Student: The target is the N-terminal domain of a glutathione S-transferase from Coriobacteriales.

Target sequence: MANFDDLKLYVLPGCPFCAKVDAFLDEHDIQIEHLDVTQGTNGDDLVRIGGKRQCPCLLIDGKPMYESGDIIDYLAGRIGADAPKHEGGGACHFVPGGGHVCD

Starting binder: SSEDDIKFMIFTFKWSYKFLKENGLKDKAEEVLELFIKIFGKKAKEEFLKKVKKLKRKPSAKQLINDFEFFVKKFPKYKKIFEKLIKIFKKLA

Predicted structure:
């Protein structure tokens, strides 16, 4: 089981692009802290750090990386695995007070 | 469709099967497996069941519904299969 203390993943419950990243994590037995944007100050923190109300977002030593495809490509490179082919990244966009629209 | 979406779909089937088994819904879990076999073939059954035991995540029924709705858009060839799966989980959500 690989654990990466420099990585944190902002997620939105119900987001299929967040679930796609999670499928990659499960496939490779990777443990990353998940920050649910509907809980506490996580959503506001994400906007302050990354500038977008959008998930998934991977923090790499505090630097934001948006879009599921880019996140999976980064993680694959980090662990020395082959990245699955993709046609680009995807995300869900959330608003204060609830609700979201996915790509 | 891309390789990453196919891998995501396989995991969504595995998560769905495990969800139903753990909730005591064995007949529905077997329906999920039969639908998986319709897409990926009988040869994939042994690996599917082996990998289900190793799953770490437990998505909600609502998450699984959203994932299958995403797959309706990505894999329209299998739309009727995904609609059956959505119906199963809507009764549980």
């Amino acid at each position: 089981m690989a654990n990466f203390d420099d990585l944190k993943l902002y997620v939105l419950p119900g987001c299929p692009f967040c679930a796609k990243v999670d499928a990659f994590l499960d496939e490779h037995d990777i443990q990353i802290e998940h920050l649910d944007v509907t809980q506490g100050t996580n959503g506001d923190d994400l906007v302050r750090i990354g500038g977008k109300r959008q998930c998934p977002c991977l923090l790499i030593d505090g630097k934001p990386m948006y879009e599921s495809g880019d996140i999976i490509d980064y993680l694959a490179g980090r662990i020395g695995a082959d990245a699955p082919k993709h046609e680009g990244g995807g995300a869900c966009h959330f608003v204060p007070g609830g609700g979201h629209v996915c790509d | 469709s891309s390789e990453d979406d196919i891998k995501f779909m396989i995991f969504t089937f595995k998560w769905s099967y495990k969800f139903l088994k753990e909730n005591g819904l064995k007949d529905k879990a077997e329906e999920v497996l039969e639908l998986f076999i319709k897409i990926f073939g009988k040869k994939a059954k042994e690996e599917f069941l082996k990998k289900v035991k190793k799953l770490k995540r437990k998505p909600s029924a609502k998450q699984l519904i959203n994932d299958f709705e995403f797959f309706v858009k990505k894999f329209p060839k299998y739309k009727k299969i995904f609609e059956k799966l959505i119906k199963i989980f809507k009764k549980l959500a």

How does this design sit?

Tutor: The structures and binding changes here are a model's predictions, not observations. The binder's first helix lies against a target helix, with F8, F11 and W15 covering the stretch from P16 to E27. Binder D4 and D5 form salt bridges with target K20, and binder K7 with target E27. The binder's N-terminus runs along target P84 to H86, while its K56 and R57 loop meets acidic target residues. From the fourth helix, Q63 and N66 hydrogen-bond to the backbone around target G14, and F70 rests on target P16 and F17.

Student: Does replacing F with I at position 8 hurt binding?

Tutor: Yes, it is predicted to hurt badly. F8 lies against target P16, A19 and K20, and with isoleucine no reliable pose emerges. A shorter, branched side chain probably cannot cover that patch as a flat ring does.

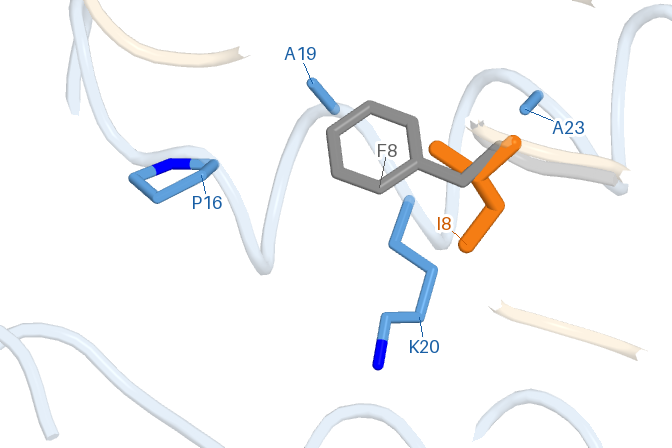
F to I at position 8, overlaid on the earlier pose near target P16, A19 and K20, with the old side chain gray, the new one orange and target residues blue. Dashes in these pictures mark polar contacts in a single prediction; the text goes by what most predictions agree on, which may be fewer bonds.

Student: What would you expect F to V at position 70 to do?

Tutor: Probably weaken binding a great deal. The binder loses the ring that meets target P16 and F17, and its placement becomes uncertain. Valine is also hydrophobic, but likely too short to reach them.

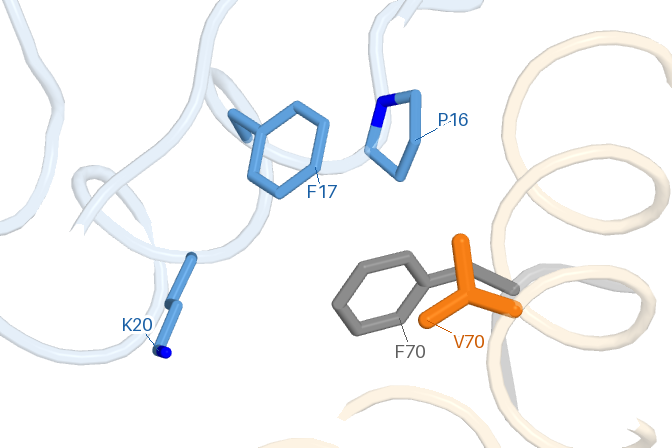
F to V at position 70, with target P16, F17 and K20.

Student: Would N to Q at position 66 hurt the binder's grip?

Tutor: Yes, the predicted grip is far weaker. N66 sits against target G14 and hydrogen-bonds to its backbone. Glutamine offers the same amide one carbon farther out, yet yields no dependable pose. Space may be tight here.

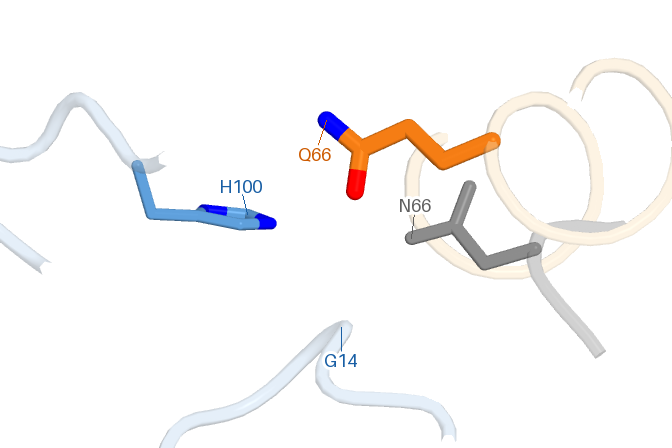
N to Q at position 66, with target G14 and H100.

Student: Do K to H at position 7 and N to W at position 66 together hurt binding?

Tutor: Yes, severely in the prediction, and the binder has no clear placement. Histidine, shorter and mostly neutral, is a poor substitute in K7's salt bridge with target E27, and tryptophan may crowd target G14. Either replacement, or both, could be responsible.

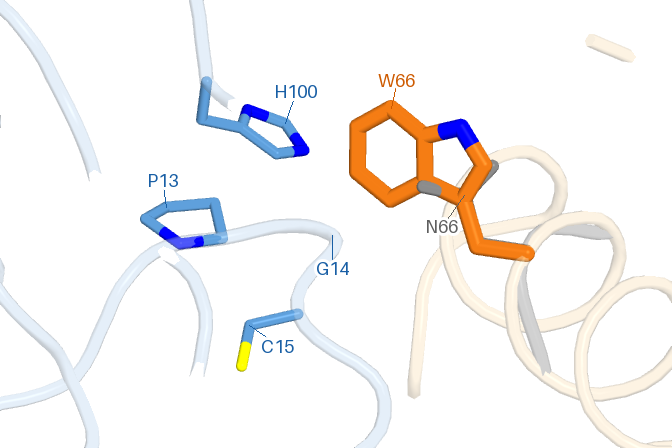
N to W at position 66, overlaid on the earlier pose near target P13, G14 and C15.

Student: What should F to V at position 8 do to binding strength?

Tutor: Probably reduce it sharply. As with isoleucine, the model cannot settle on a pose. Two branched hydrophobic residues now fall short, suggesting that target P16, A19 and K20 call for a ring's reach and breadth.

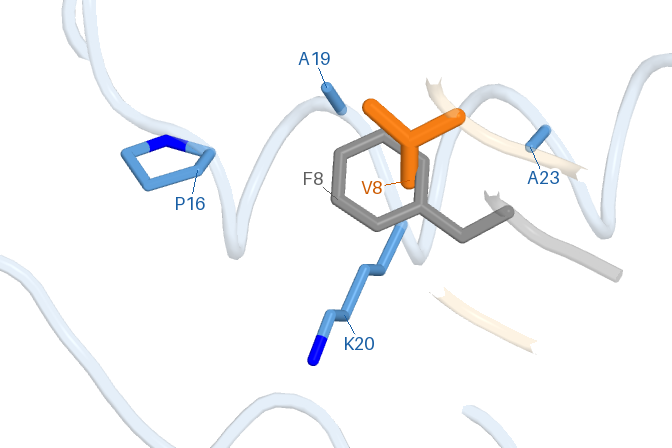
F to V at position 8, with target P16, A19, K20 and A23.

Student: Would Q to D at position 63 loosen the grip?

Tutor: Yes, binding is predicted to weaken. Q63 hydrogen-bonds to the backbone of both target G14 and C15, whereas aspartate keeps only the G14 bond. Binder R57 also loses contact with target D26. The shorter, charged side chain seems a poorer match for this loop, so the starting design remains the best design so far.

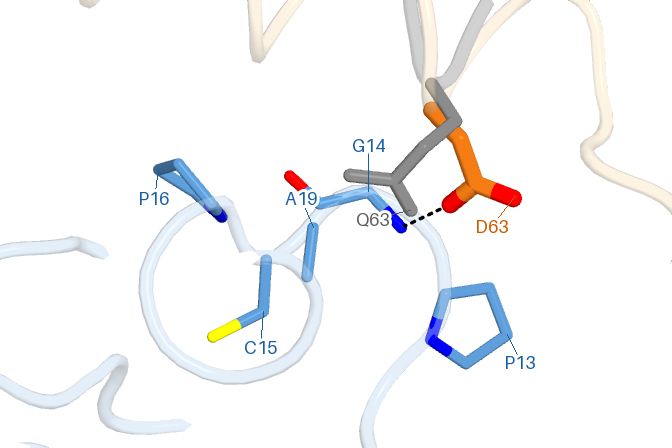
Q to D at position 63, with target P13, G14, C15 and P16.

Student: Does D to Y at position 67 hurt binding?

Tutor: No, it is predicted to help. D67 only grazes target P16 and A19, while tyrosine lies against both and against G14. A ring plausibly suits this largely nonpolar surface better than a carboxylate. Binder K7 gains contact with target P84, and binder L55 and K56 with target D26. Binder Q63 and N66 lose their hydrogen bonds to the target backbone, so those bonds appear dispensable here. This becomes the best design so far.

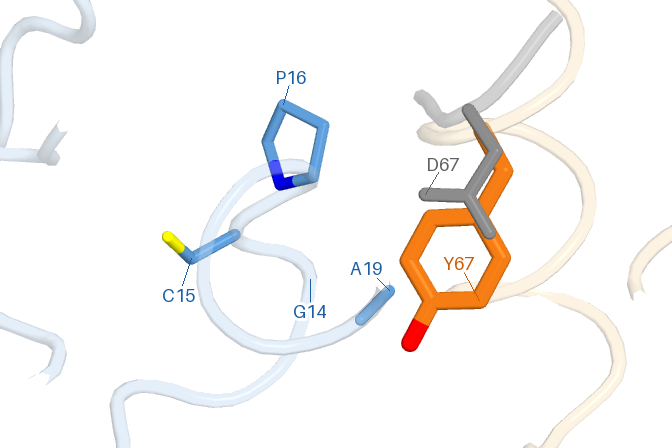
D to Y at position 67, with target G14, C15, P16 and A19.

Student: With Y67 in place, what do you expect from D to Y at position 4?

Tutor: Probably weaker binding. Tyrosine reaches target F24 and I72 and hydrogen-bonds to the backbone of target K20 and F24, but gives up the salt bridge with K20. Binder S2 and E3 also lose some of their hold on target P84 to H86. The new contacts apparently do not repay those losses, and D4 stays.

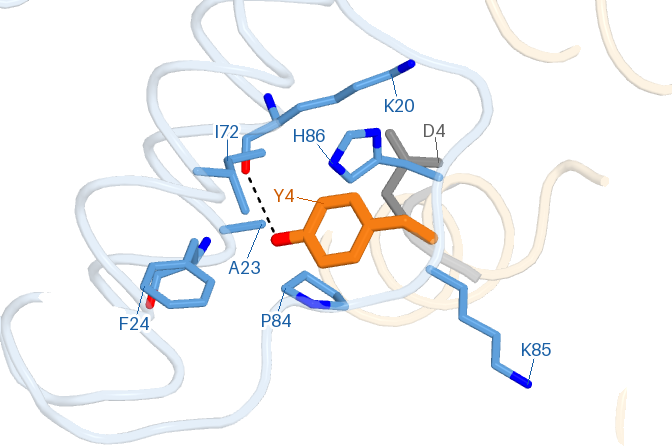
D to Y at position 4, with target K20, F24, I72 and P84.

Student: Would F to I at position 11 hurt the grip?

Tutor: Yes, the computed loss is large. Isoleucine still touches target A23 and D26, but no longer E27. Binder W15 comes away from target D22 and A23, and binder L55 from D26, despite a new salt bridge between binder R57 and target D26. The F11 ring may support its neighbors' packing as well as its own.

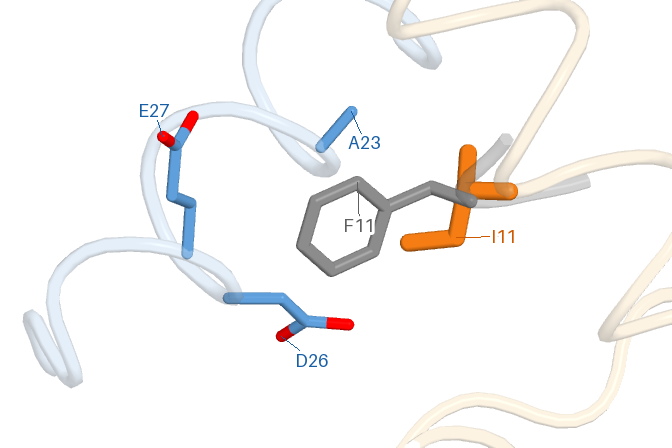
F to I at position 11, with target A23, D26 and E27.

Student: Does D to E at position 4 hurt binding?

Tutor: No, predicted binding is essentially unchanged. Glutamate preserves the salt bridge with target K20 and the backbone hydrogen bond with target K85. It adds contact with target I72, while binder S2 and L55 lose contacts. Charge seems to matter more than length here. With no clear gain, D4 is kept.

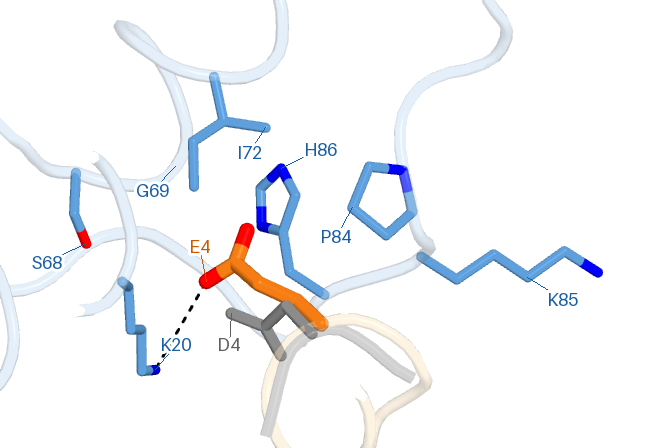
D to E at position 4, with target K20, I72, P84 and H86.

Student: What would K to Y at position 56 do?

Tutor: Probably strengthen binding. In the best design so far, this loop lysine makes just a backbone hydrogen bond to target D26. Tyrosine keeps that bond and also rests against target Q31, so the ring likely adds useful packing at little cost. Y56 is carried forward alongside Y67.

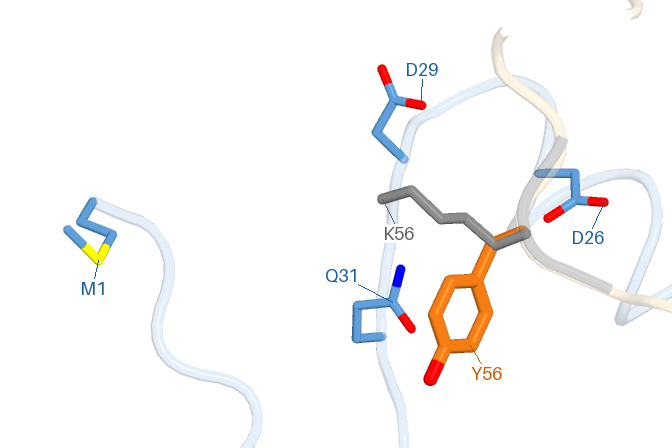
K to Y at position 56, with target D26, D29 and Q31.

Student: Would F to Y at position 8, combined with N to A at position 66, hurt the grip?

Tutor: No, the pair is predicted to improve it, and both replacements are kept. Y8 covers target P16, A19 and K20 just as phenylalanine does. A66 still touches target G14, and asparagine's hydrogen bond there is already gone. Elsewhere, binder K51 gains hydrogen bonds to the backbone of target D26 and E27, while binder W15, Q63 and Y67 each give up some packing. Keeping a ring at 8 and a small residue at 66 fits the earlier designs, but neither replacement can be credited alone.

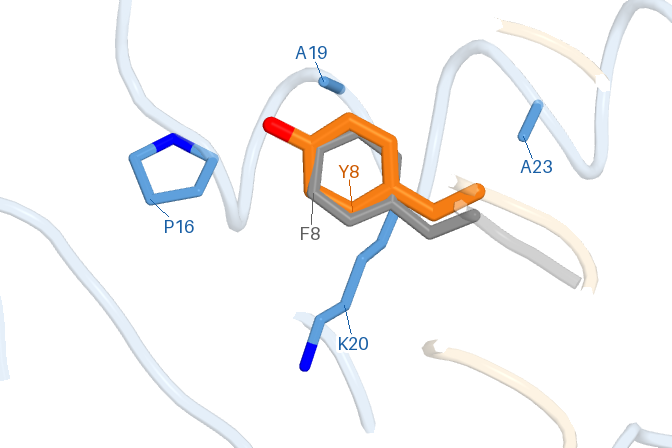
F to Y at position 8, with target P16, A19, K20 and A23.

Student: Does Y to L at position 67 hurt binding?

Tutor: Yes, heavily, according to the model. Y67 now lies across target G14 and A19, and with leucine no trustworthy pose appears. Being nonpolar is apparently insufficient; the ring's length or flat face probably matters.

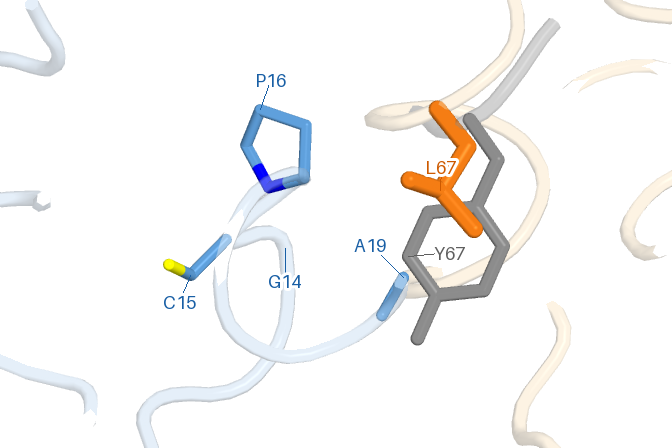
Y to L at position 67, with target G14, C15, P16 and A19.

Student: What do you expect from D to Y at position 4 together with Y to F at position 8?

Tutor: Probably weaker binding than the best design so far. F8 touches the same target residues as Y8. Y4 again reaches target F24 and I72 but forfeits the K20 salt bridge, and the hydrogen bonds linking positions 3 and 4 to target K85 disappear. Position 4 is the likelier cause, given its earlier result alone, though this pair cannot separate the two.

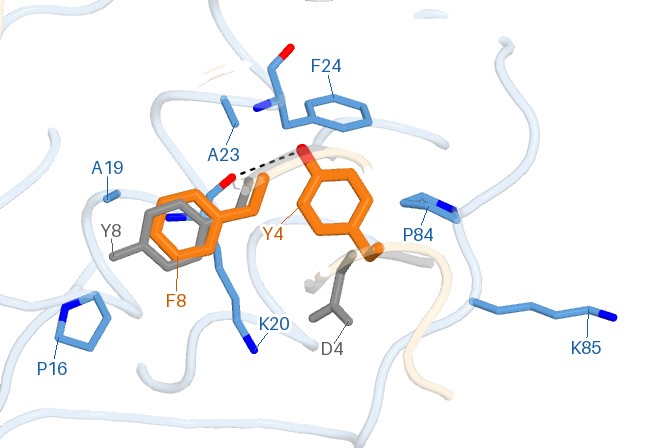
D to Y at position 4 and Y to F at position 8, with target P16, K20, F24 and K85.

Student: Would F to H at position 70 hurt the grip?

Tutor: Yes, it is predicted to weaken it greatly. Histidine still touches target P16, and the only loss elsewhere is binder K54's salt bridge with target D29. The contacts hardly explain so large a drop. Perhaps a smaller, more polar ring suits the proline less well.

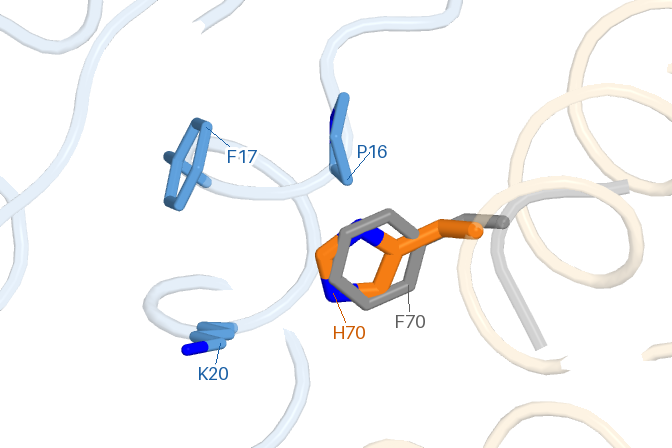
F to H at position 70, with target P16, F17 and K20.

Student: Does D to N at position 5 hurt binding?

Tutor: Yes, predicted binding is much worse, with no convincing pose. Asparagine is nearly the same size but neutral, so it cannot keep the salt bridge with target K20. That points to the charge as important.

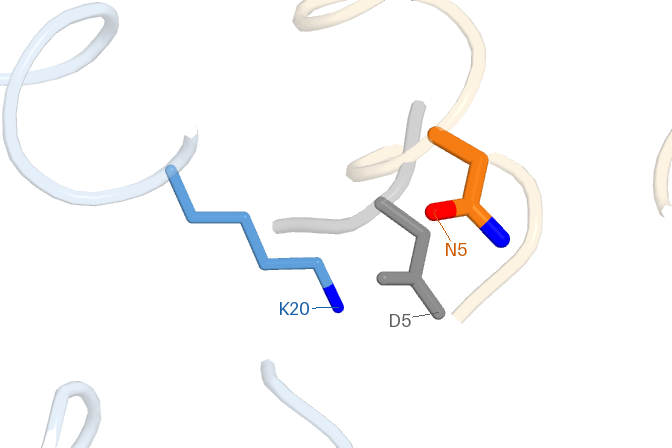
D to N at position 5, with target K20.

Student: Which design comes out best overall?

Tutor: The one carrying F to Y at position 8, K to Y at position 56, N to A at position 66 and D to Y at position 67. It is predicted to bind far better than the start, with a confidently modelled interface.

Final binder: SSEDDIKYMIFTFKWSYKFLKENGLKDKAEEVLELFIKIFGKKAKEEFLKKVKKLYRKPSAKQLIAYFEFFVKKFPKYKKIFEKLIKIFKKLA

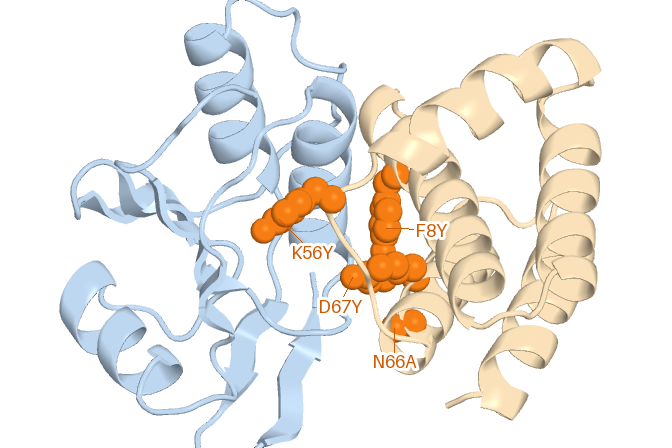
The final complex, with the target pale blue, the binder pale orange and side chains that differ from the start as orange spheres.

Student: So what does this target want from a binder?

Tutor: The predictions favor aromatic rings along the target surface from G14 to E27: tyrosine or phenylalanine at binder position 8, phenylalanine at 11 and 70, and tyrosine at 67. Tyrosine at 56 extends the packing to target Q31. They also favor acids facing target K20, with aspartate at binder position 5 and either aspartate or glutamate at 4. Beside target G14, position 66 seems best kept small, as in the final design's alanine.

They disfavor the aliphatic replacements tried at 8, 11, 67 and 70, histidine at 70, longer side chains at 66 and aspartate at 63. Above all at positions 4 and 5, avoid giving up the negative charge, even for a ring that touches more of the target.